# Designing a minibinder against RsfS

The target, ribosomal silencing factor RsfS from Eubacteriales: MNEKELSKKITGALIDKKGVDIVEIHVGSLTTLADYFILATGTSDRHMQTLADSVEEKMDEVGIAPRNNEERKNTSWILLDYGDVVVNIFDEDSRKLYNLERLWADGDIVRIEELIKEHDN

The starting binder, 93 residues long: MKSKEELKKEMIEVLRKVFEDFPEVFGDNADKVVKILENMGLSQLSSAVKVFMIALEIIEKGMKKGIFSKRQKILAEEYLKRLKELYEEAKKQ

Predicted structure:
């Protein structure tokens, strides 16, 4: 499964559980460390866990586990590292705090509206 | 060979400097972020380091010209090199 297919499956999982402000950032032209960052906001600790669980469930269906497999006790920033695709689930305050979108504001950002079209098709 | 706790401590020390030296990006939030990072295990922290290494590459390569000083670009190169060493060491755990 290539990195674009991984990203689509992951964003689909986040959409299915109503993740807020879902953004896909293509970083593969900027670095060799990853191809995509996916950002999402959860509205509560429980919602953030539900988003993370949905992603893990979908990835488990294709036999892919995240490289960081530690228990998730931190509810401000849940990070799921699938190698070429890195998933970041934040609460609202942490989303603003890390300011990752600002660095990549130009260029290869796909927002939730377009991701929904790809997911439904 | 560093222990997991030594690696985490060193990663967090470098990341604190990143947040402090690049307020244009991270604001005045180093203490808050360090507290969150301290609650991560080494594997999760290493993935967080990966995220910040990519941010430093953007700064070092000058992709945001006019935003960062010459000194900041030198610091980004230094911090990126140090974080890469720690990241690779953590993978051996």
């Amino acid at each position: 499964m290539n990195e674009k297919e991984l990203s689509k499956k992951i964003t689909g999982a986040l959409i299915d559980k109503k993740g807020v402000d879902i953004v896909e950032i293509h970083v593969g032209s900027l670095t060799t460390l990853a191809d995509y960052f996916i950002l999402a906001t959860g509205t509560s600790d429980r919602h953030m866990q539900t988003l993370a669980d949905s992603v893990e469930e979908k990835m488990d269906e294709v036999g892919i586990a995240p490289r960081n497999n530690e228990e998730r006790k931190n509810t401000s920033w849940i990070l799921l590292d699938y190698g070429d695709v890195v998933v970041n689930i934040f609460d609202e305050d942490s989303r603003k705090l890390y300011n990752l979108e600002r660095l990549w504001a130009d260029g290869d950002i796909v927002r939730i509206e377009e991701l929904i079209k790809e997911h439904d098709n | 060979m560093k222990s997991k706790e030594e690696l985490k401590k060193e990663m967090i020390e470098v990341l604190r400097k990143v947040f402090e030296d690049f307020p244009e990006v991270f604001g005045d939030n180093a203490d808050k972020v360090v507290k969150i990072l301290e609650n991560m295990g080494l594997s999760q922290l290493s993935s967080a380091v990966k995220v910040f290494m990519i941010a430093l590459e953007i700064i070092e390569k000058g992709m945001k010209k006019g935003i960062f000083s010459k000194r900041q670009k030198i610091l980004a190169e230094e911090y990126l090199k140090r974080l890469k060493e720690l990241y690779e060491e953590a993978k051996k755990q």

The target site spans a sheet (Phe37, Trp77, Leu79, Asp81, Val86), a helical region (Leu97, Tyr98, Leu100, Leu103) and loops bearing Leu30, Thr31, Leu33, Glu70 and Trp104. The binder meets it mainly with its second and third helices and nearby loops.

All structures and outcomes here are computed, and none has been tested experimentally. Each round makes substitutions in the reference, the best binder so far, and they are carried forward only if predicted to strengthen binding.

## Round 1

Q: What do p.Ser47His and p.Val51Leu do?

A: They are predicted to weaken binding. On the third helix, His47 keeps serine's hydrogen bond to target Asp81, while Leu51 still meets target Phe37 and Leu100 and adds Trp104. The contacts do not explain the decline, though larger side chains may fit poorly here.

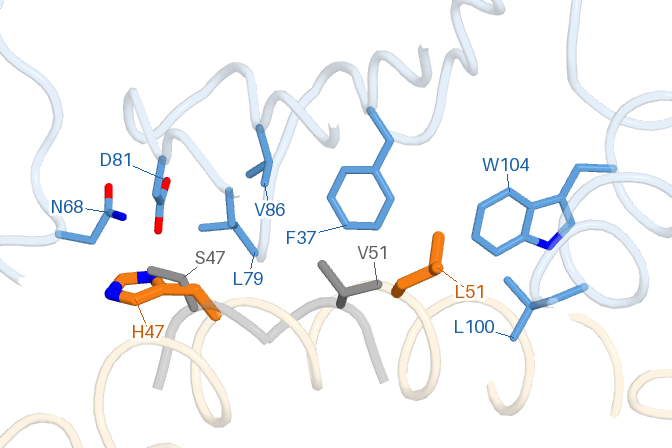
p.Val51Leu and p.Ser47His near target Phe37, Asp81 and Leu100, with old side chains gray, new ones orange and target residues blue. Throughout, dashed lines are the polar contacts of just the one model drawn; the text goes by what most predictions agree on, which may be fewer bonds.

## Round 2

Q: How do p.Ser43Met and p.Lys91Leu fare?

A: Predicted binding is about the same. Met43 loses serine's hydrogen bond to the backbone of target Arg67 but keeps its own backbone bond to Glu70. Binder position 91 has no lasting target contact either way.

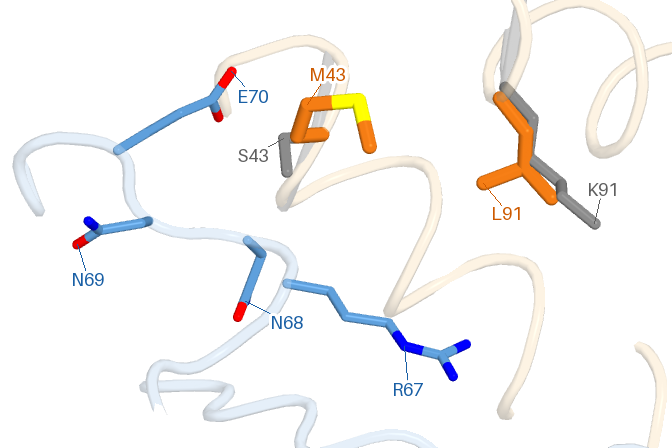
p.Ser43Met and p.Lys91Leu, with target Arg67, Asn68 and Glu70.

## Round 3

Q: What follows from p.Met40Val and p.Phe52Leu?

A: The pair is predicted to weaken binding. Binder Met40 lay against target Trp77, and Phe52 against Trp77 and Tyr98. Neither replacement holds a contact, probably because the smaller side chains fall short of these rings.

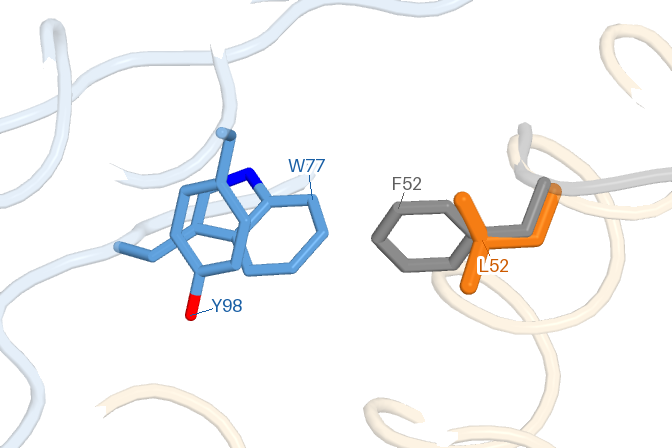
p.Phe52Leu beside target Trp77 and Tyr98.

## Round 4

Q: What about p.Ser47Ala with p.Ala55Ile?

A: They are predicted to strengthen binding and enter the reference. Ala47 gives up the hydrogen bond to target Asp81 but stays against Leu79, which binder Gln44 and Ala48 now also engage. Ile55 reaches target Leu103. A closer fit on the sheet is plausible, though either substitution could be responsible.

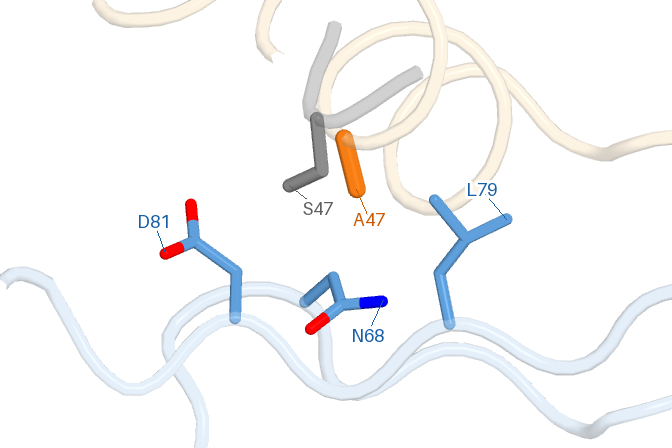
p.Ser47Ala with target Asn68, Leu79 and Asp81.

## Round 5

Q: Do p.Val25Glu and p.Lys32Gln change anything?

A: Predicted binding holds level. Glu25, in a binder loop, trades packing on target Leu103 for a backbone hydrogen bond to Arg102, and Gln32 settles against target Leu97. The changes may offset each other.

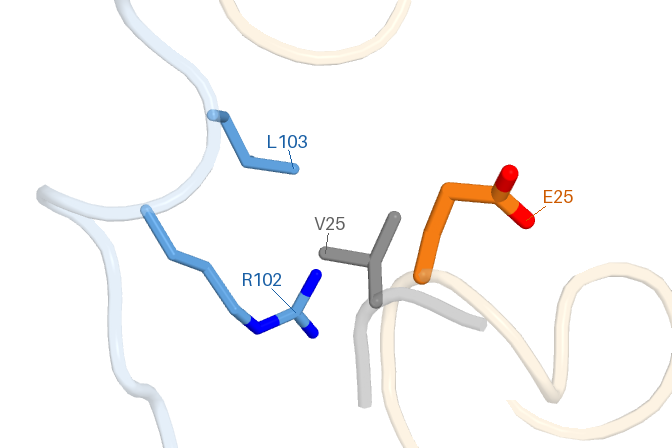
p.Val25Glu near target Arg102 and Leu103.

## Round 6

Q: What happens with p.Val33Lys and p.Ile55Ala?

A: This pair is predicted to strengthen binding and becomes part of the reference. Lys33, on the second helix, keeps valine's packing on target Leu97 and Tyr98, presumably through its hydrocarbon stem, and adds a backbone hydrogen bond to Tyr98. Restoring Ala55 loses the contact with target Leu103, so that contact appears dispensable.

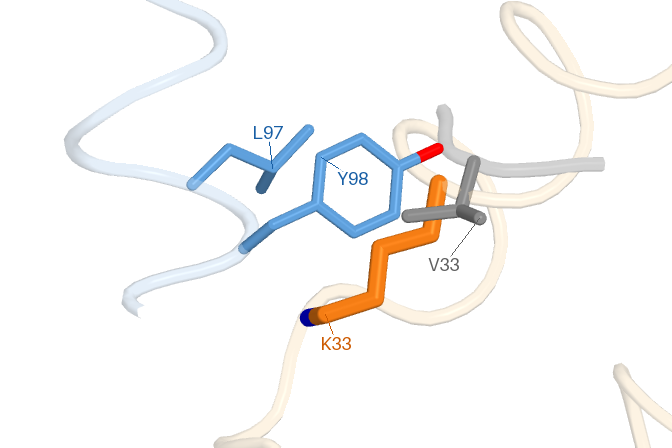
p.Val33Lys against target Leu97 and Tyr98.

## Round 7

Q: Where do p.Lys33Leu and p.Glu57Gln lead?

A: They are predicted to weaken binding. Binder Leu33 keeps lysine's contacts, and Gln57 still hydrogen bonds to target Thr31. Both remove a charge, but the contacts offer no clear explanation.

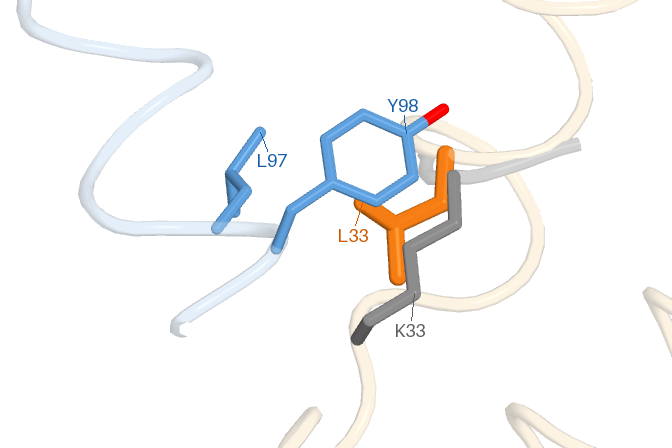
p.Lys33Leu against target Leu97 and Tyr98.

## Round 8

Q: How does the binder take p.Lys50Glu and p.Lys61Phe?

A: Weaker binding is predicted. Binder Lys50 formed a salt bridge with target Asp81 and hydrogen bonds to the backbones of Leu33 and Gly83. Glu50 loses these and puts a negative charge beside Asp81, the likely cause. Phe61 finds no stable contact where lysine grazed target Leu30.

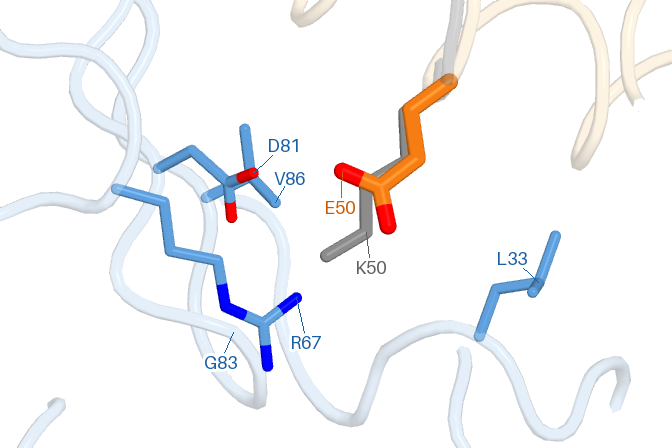
p.Lys50Glu among target Leu33, Arg67, Asp81 and Gly83.

## Round 9

Q: What comes of p.Leu37Trp and p.Ile58Tyr?

A: Together they are predicted to weaken binding. Binder position 37 leaves target Trp77 for Tyr98, while Tyr58 keeps its packing and adds a hydrogen bond to target Ser29. Binder Met40 and Ile54 lose target Leu79 and Trp104 respectively, suggesting that the bulky rings displace their neighbours.

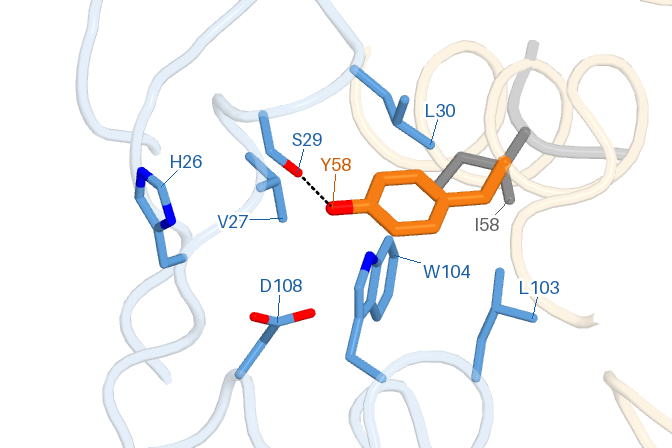
p.Ile58Tyr near target Ser29, Leu30 and Trp104.

## Round 10

Q: What is the effect of p.Ala48Glu with p.Glu57Val?

A: They are predicted to weaken binding sharply. Glu48 hydrogen bonds to target Trp77, but brings a charge onto the nonpolar Trp77 and Leu79 surface, where shedding water is probably costly. Binder Leu37 and Met40 lose contacts there. Val57 also drops the hydrogen bond to target Thr31, so the blame may be shared.

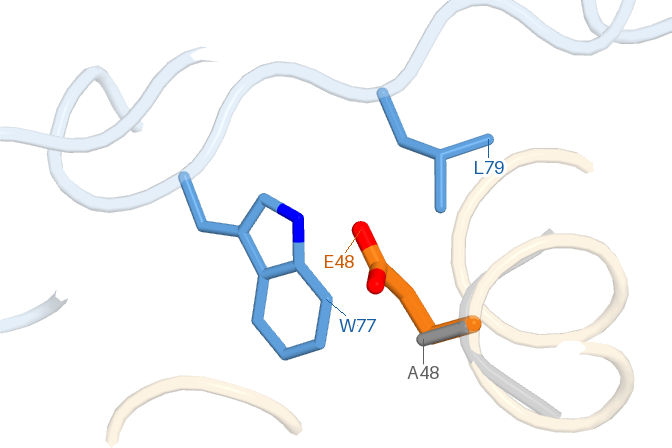
p.Ala48Glu against target Trp77 and Leu79.

## Round 11

Q: Do p.Lys32Glu and p.Asn39Lys matter?

A: The prediction hardly moves. Glu32 rests on target Leu97 as lysine did, and binder position 39 still only brushes target Asn74. Charge seems unimportant at these second-helix positions.

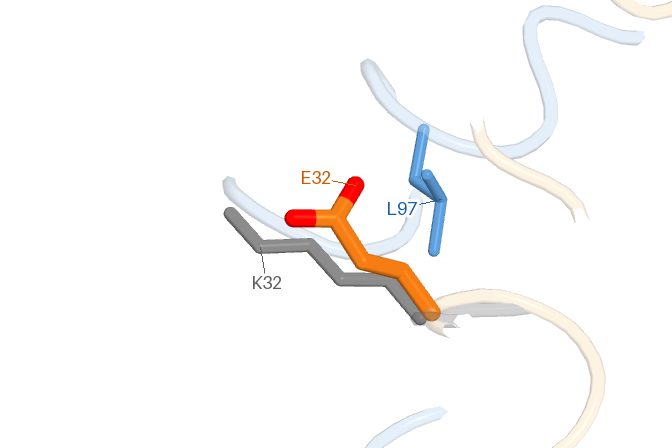
p.Lys32Glu beside target Leu97.

## Round 12

Q: What do p.Ile58Lys and p.Lys61Pro bring?

A: They are predicted to strengthen binding, and the reference takes both. Lys58 stays on target Trp104 but releases Leu30, against which Pro61 now packs. Binder Ile54 also reaches target Val27. This end of the third helix may sit better, though neither substitution is tested alone.

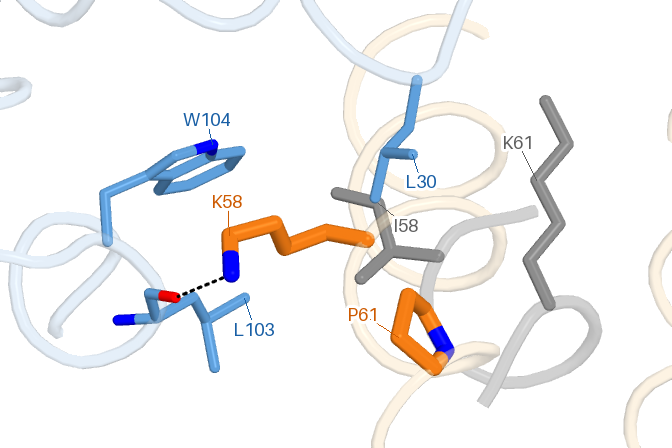
p.Ile58Lys and p.Lys61Pro near target Leu30 and Trp104.

## Round 13

Q: How about p.Lys33Gln and p.Ser43Gly?

A: Predicted binding stays much as it was. Gln33 keeps lysine's contacts and adds a hydrogen bond to the backbone of target Leu97. Gly43 largely withdraws from target Asn68 and Glu70, suggesting that this loop contributes little.

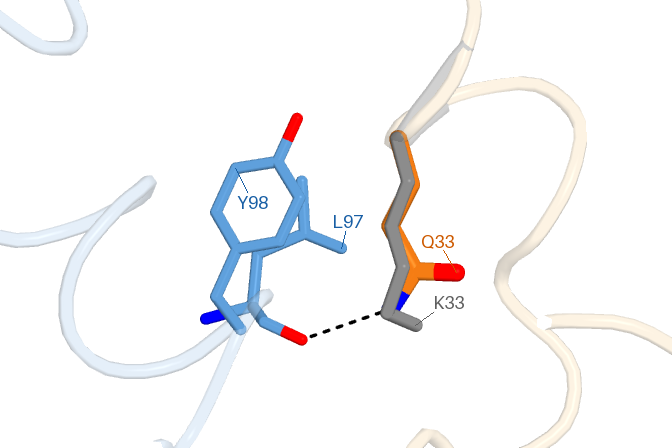
p.Lys33Gln with target Leu97 and Tyr98.

## Round 14

Q: And if p.Lys33Gln is paired with p.Glu24Ala?

A: No real change in binding is predicted. Gln33 makes the same extra bond, and Ala24, like glutamate, only skims target Arg102. Binder position 33 apparently does not require a positive charge.

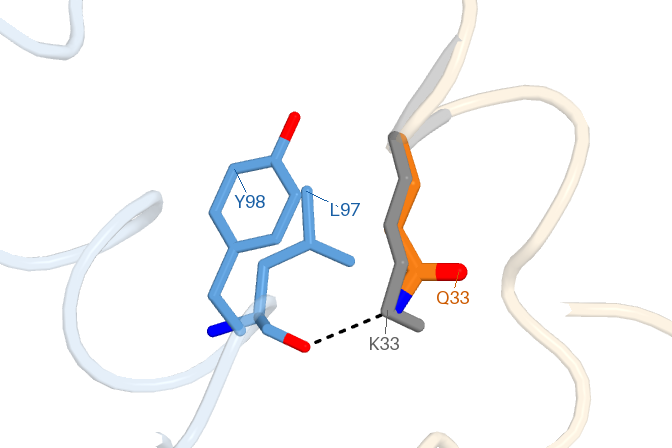
p.Lys33Gln beside target Leu97 and Tyr98.

## Round 15

Q: What results from p.Lys33Leu with p.Glu57Leu?

A: Binding is predicted to stay about level. Binder Leu33 preserves lysine's contacts, while Leu57 swaps the hydrogen bond to target Thr31 for packing on Leu30 and Thr31. Leucine at 33 is therefore tolerable here, although both its partner and the reference differ from round 7.

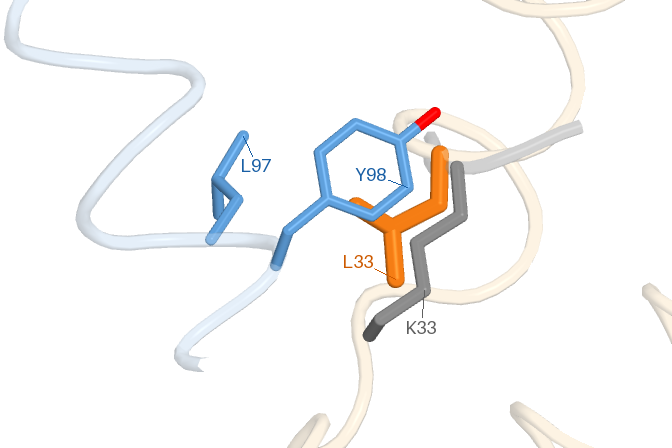
p.Lys33Leu with target Leu97 and Tyr98.

## Round 16

Q: How do p.Lys4Arg and p.Lys58Ala compare with the reference?

A: They roughly match it in predicted binding. Arg4, on the first helix, gains a salt bridge to target Glu70. Ala58 still touches target Trp104, so a long side chain may be unnecessary there.

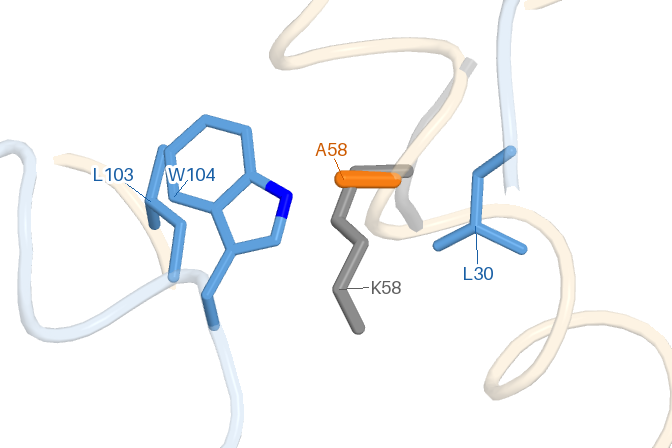
p.Lys58Ala near target Leu30, Leu103 and Trp104.

## Round 17

Q: What do p.Phe26Ile and p.Lys50Met do?

A: These are predicted to weaken binding. Ile26 gains packing on target Leu103. Met50 still lies against target Leu33 and Val86, but cannot form lysine's salt bridge or hydrogen bonds. Together with round 8, this suggests that the charged tip matters.

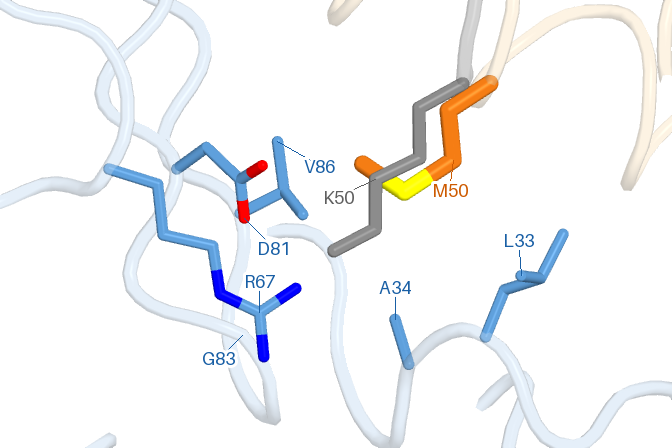
p.Lys50Met among target Leu33, Asp81, Gly83 and Val86.

## Round 18

Q: What happens with p.Leu37Thr and p.Val51Leu?

A: Binding is predicted to weaken greatly. Binder Thr37 loses target Trp77. Leu51 keeps target Phe37 but exchanges Trp77 and Leu100 for Val86. Both thus leave the same tryptophan, which may explain the size of the decline.

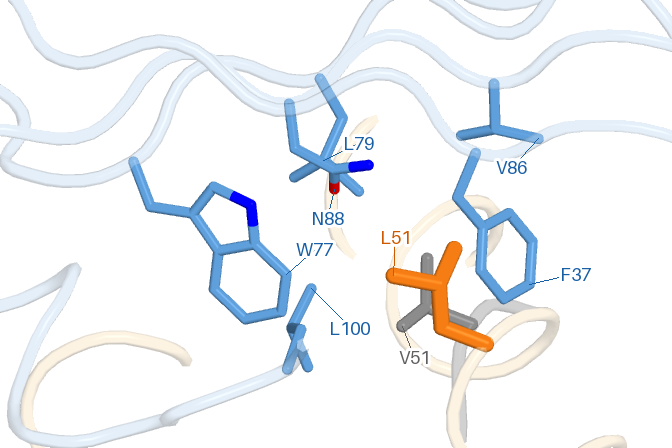
p.Val51Leu among target Phe37, Trp77, Val86 and Leu100.

## Round 19

Q: What follows from p.Ser43Glu and p.Glu57Met?

A: Predicted binding is essentially unchanged. Glu43 adds hydrogen bonds to the backbones of target Asn69 and Glu70, perhaps offset by repulsion from Glu70's charge. Met57 packs on target Thr31 in place of a hydrogen bond.

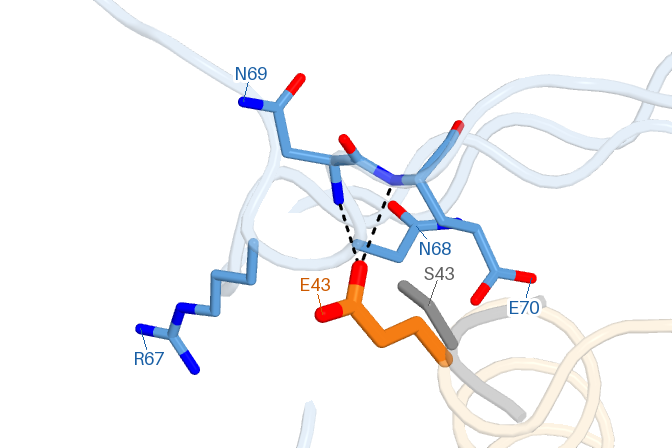
p.Ser43Glu beside target Asn68, Asn69 and Glu70.

## The final design

The best design is the reference from round 12, carrying p.Val33Lys, p.Ser47Ala, p.Ile58Lys and p.Lys61Pro. It is predicted to bind far more strongly than the start, with a confidently modelled interface.

Its sequence: MKSKEELKKEMIEVLRKVFEDFPEVFGDNADKKVKILENMGLSQLSAAVKVFMIALEKIEPGMKKGIFSKRQKILAEEYLKRLKELYEEAKKQ

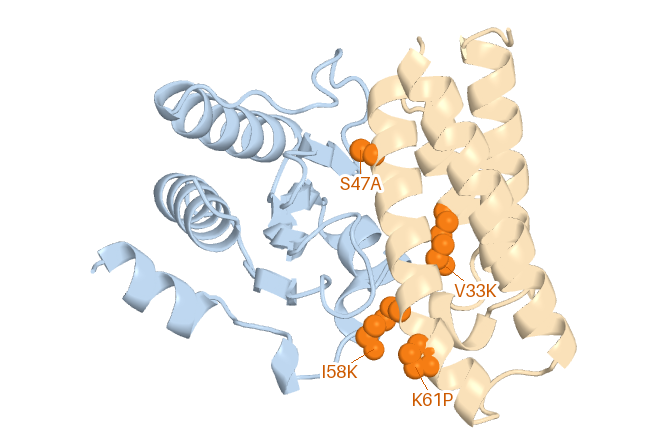
The whole final complex, with the target pale blue, the binder pale orange and side chains that differ from the start as orange spheres.

## What RsfS wants from a binder

Because substitutions come in pairs, preferences at single positions are inferences. The predictions favor a close nonpolar fit around target Trp77 and Leu79, with binder Leu37, Met40 and Phe52 for reach and small Ala47 and Ala48 against the sheet. Binder Val51 and Ile54 extend this surface over target Phe37 toward Leu100 and Trp104. Beside it, they favor lysine at binder position 50, paired with target Asp81 and nearby backbone.

At the edges, they favor a side chain at binder position 33 that packs on target Leu97 and Tyr98, such as lysine or glutamine, and Pro61 by target Leu30 alongside lysine or alanine at 58. Binder positions 32 and 43 tolerate varied chemistry.

The predictions disfavor designs that put a charge at binder position 48, remove it at 50, enlarge 51, shrink 40 and 52, replace Leu37 with threonine, or add bulky rings at 37 and 58. An extra hydrogen bond seems a poor trade for disturbing the packing around target Trp77.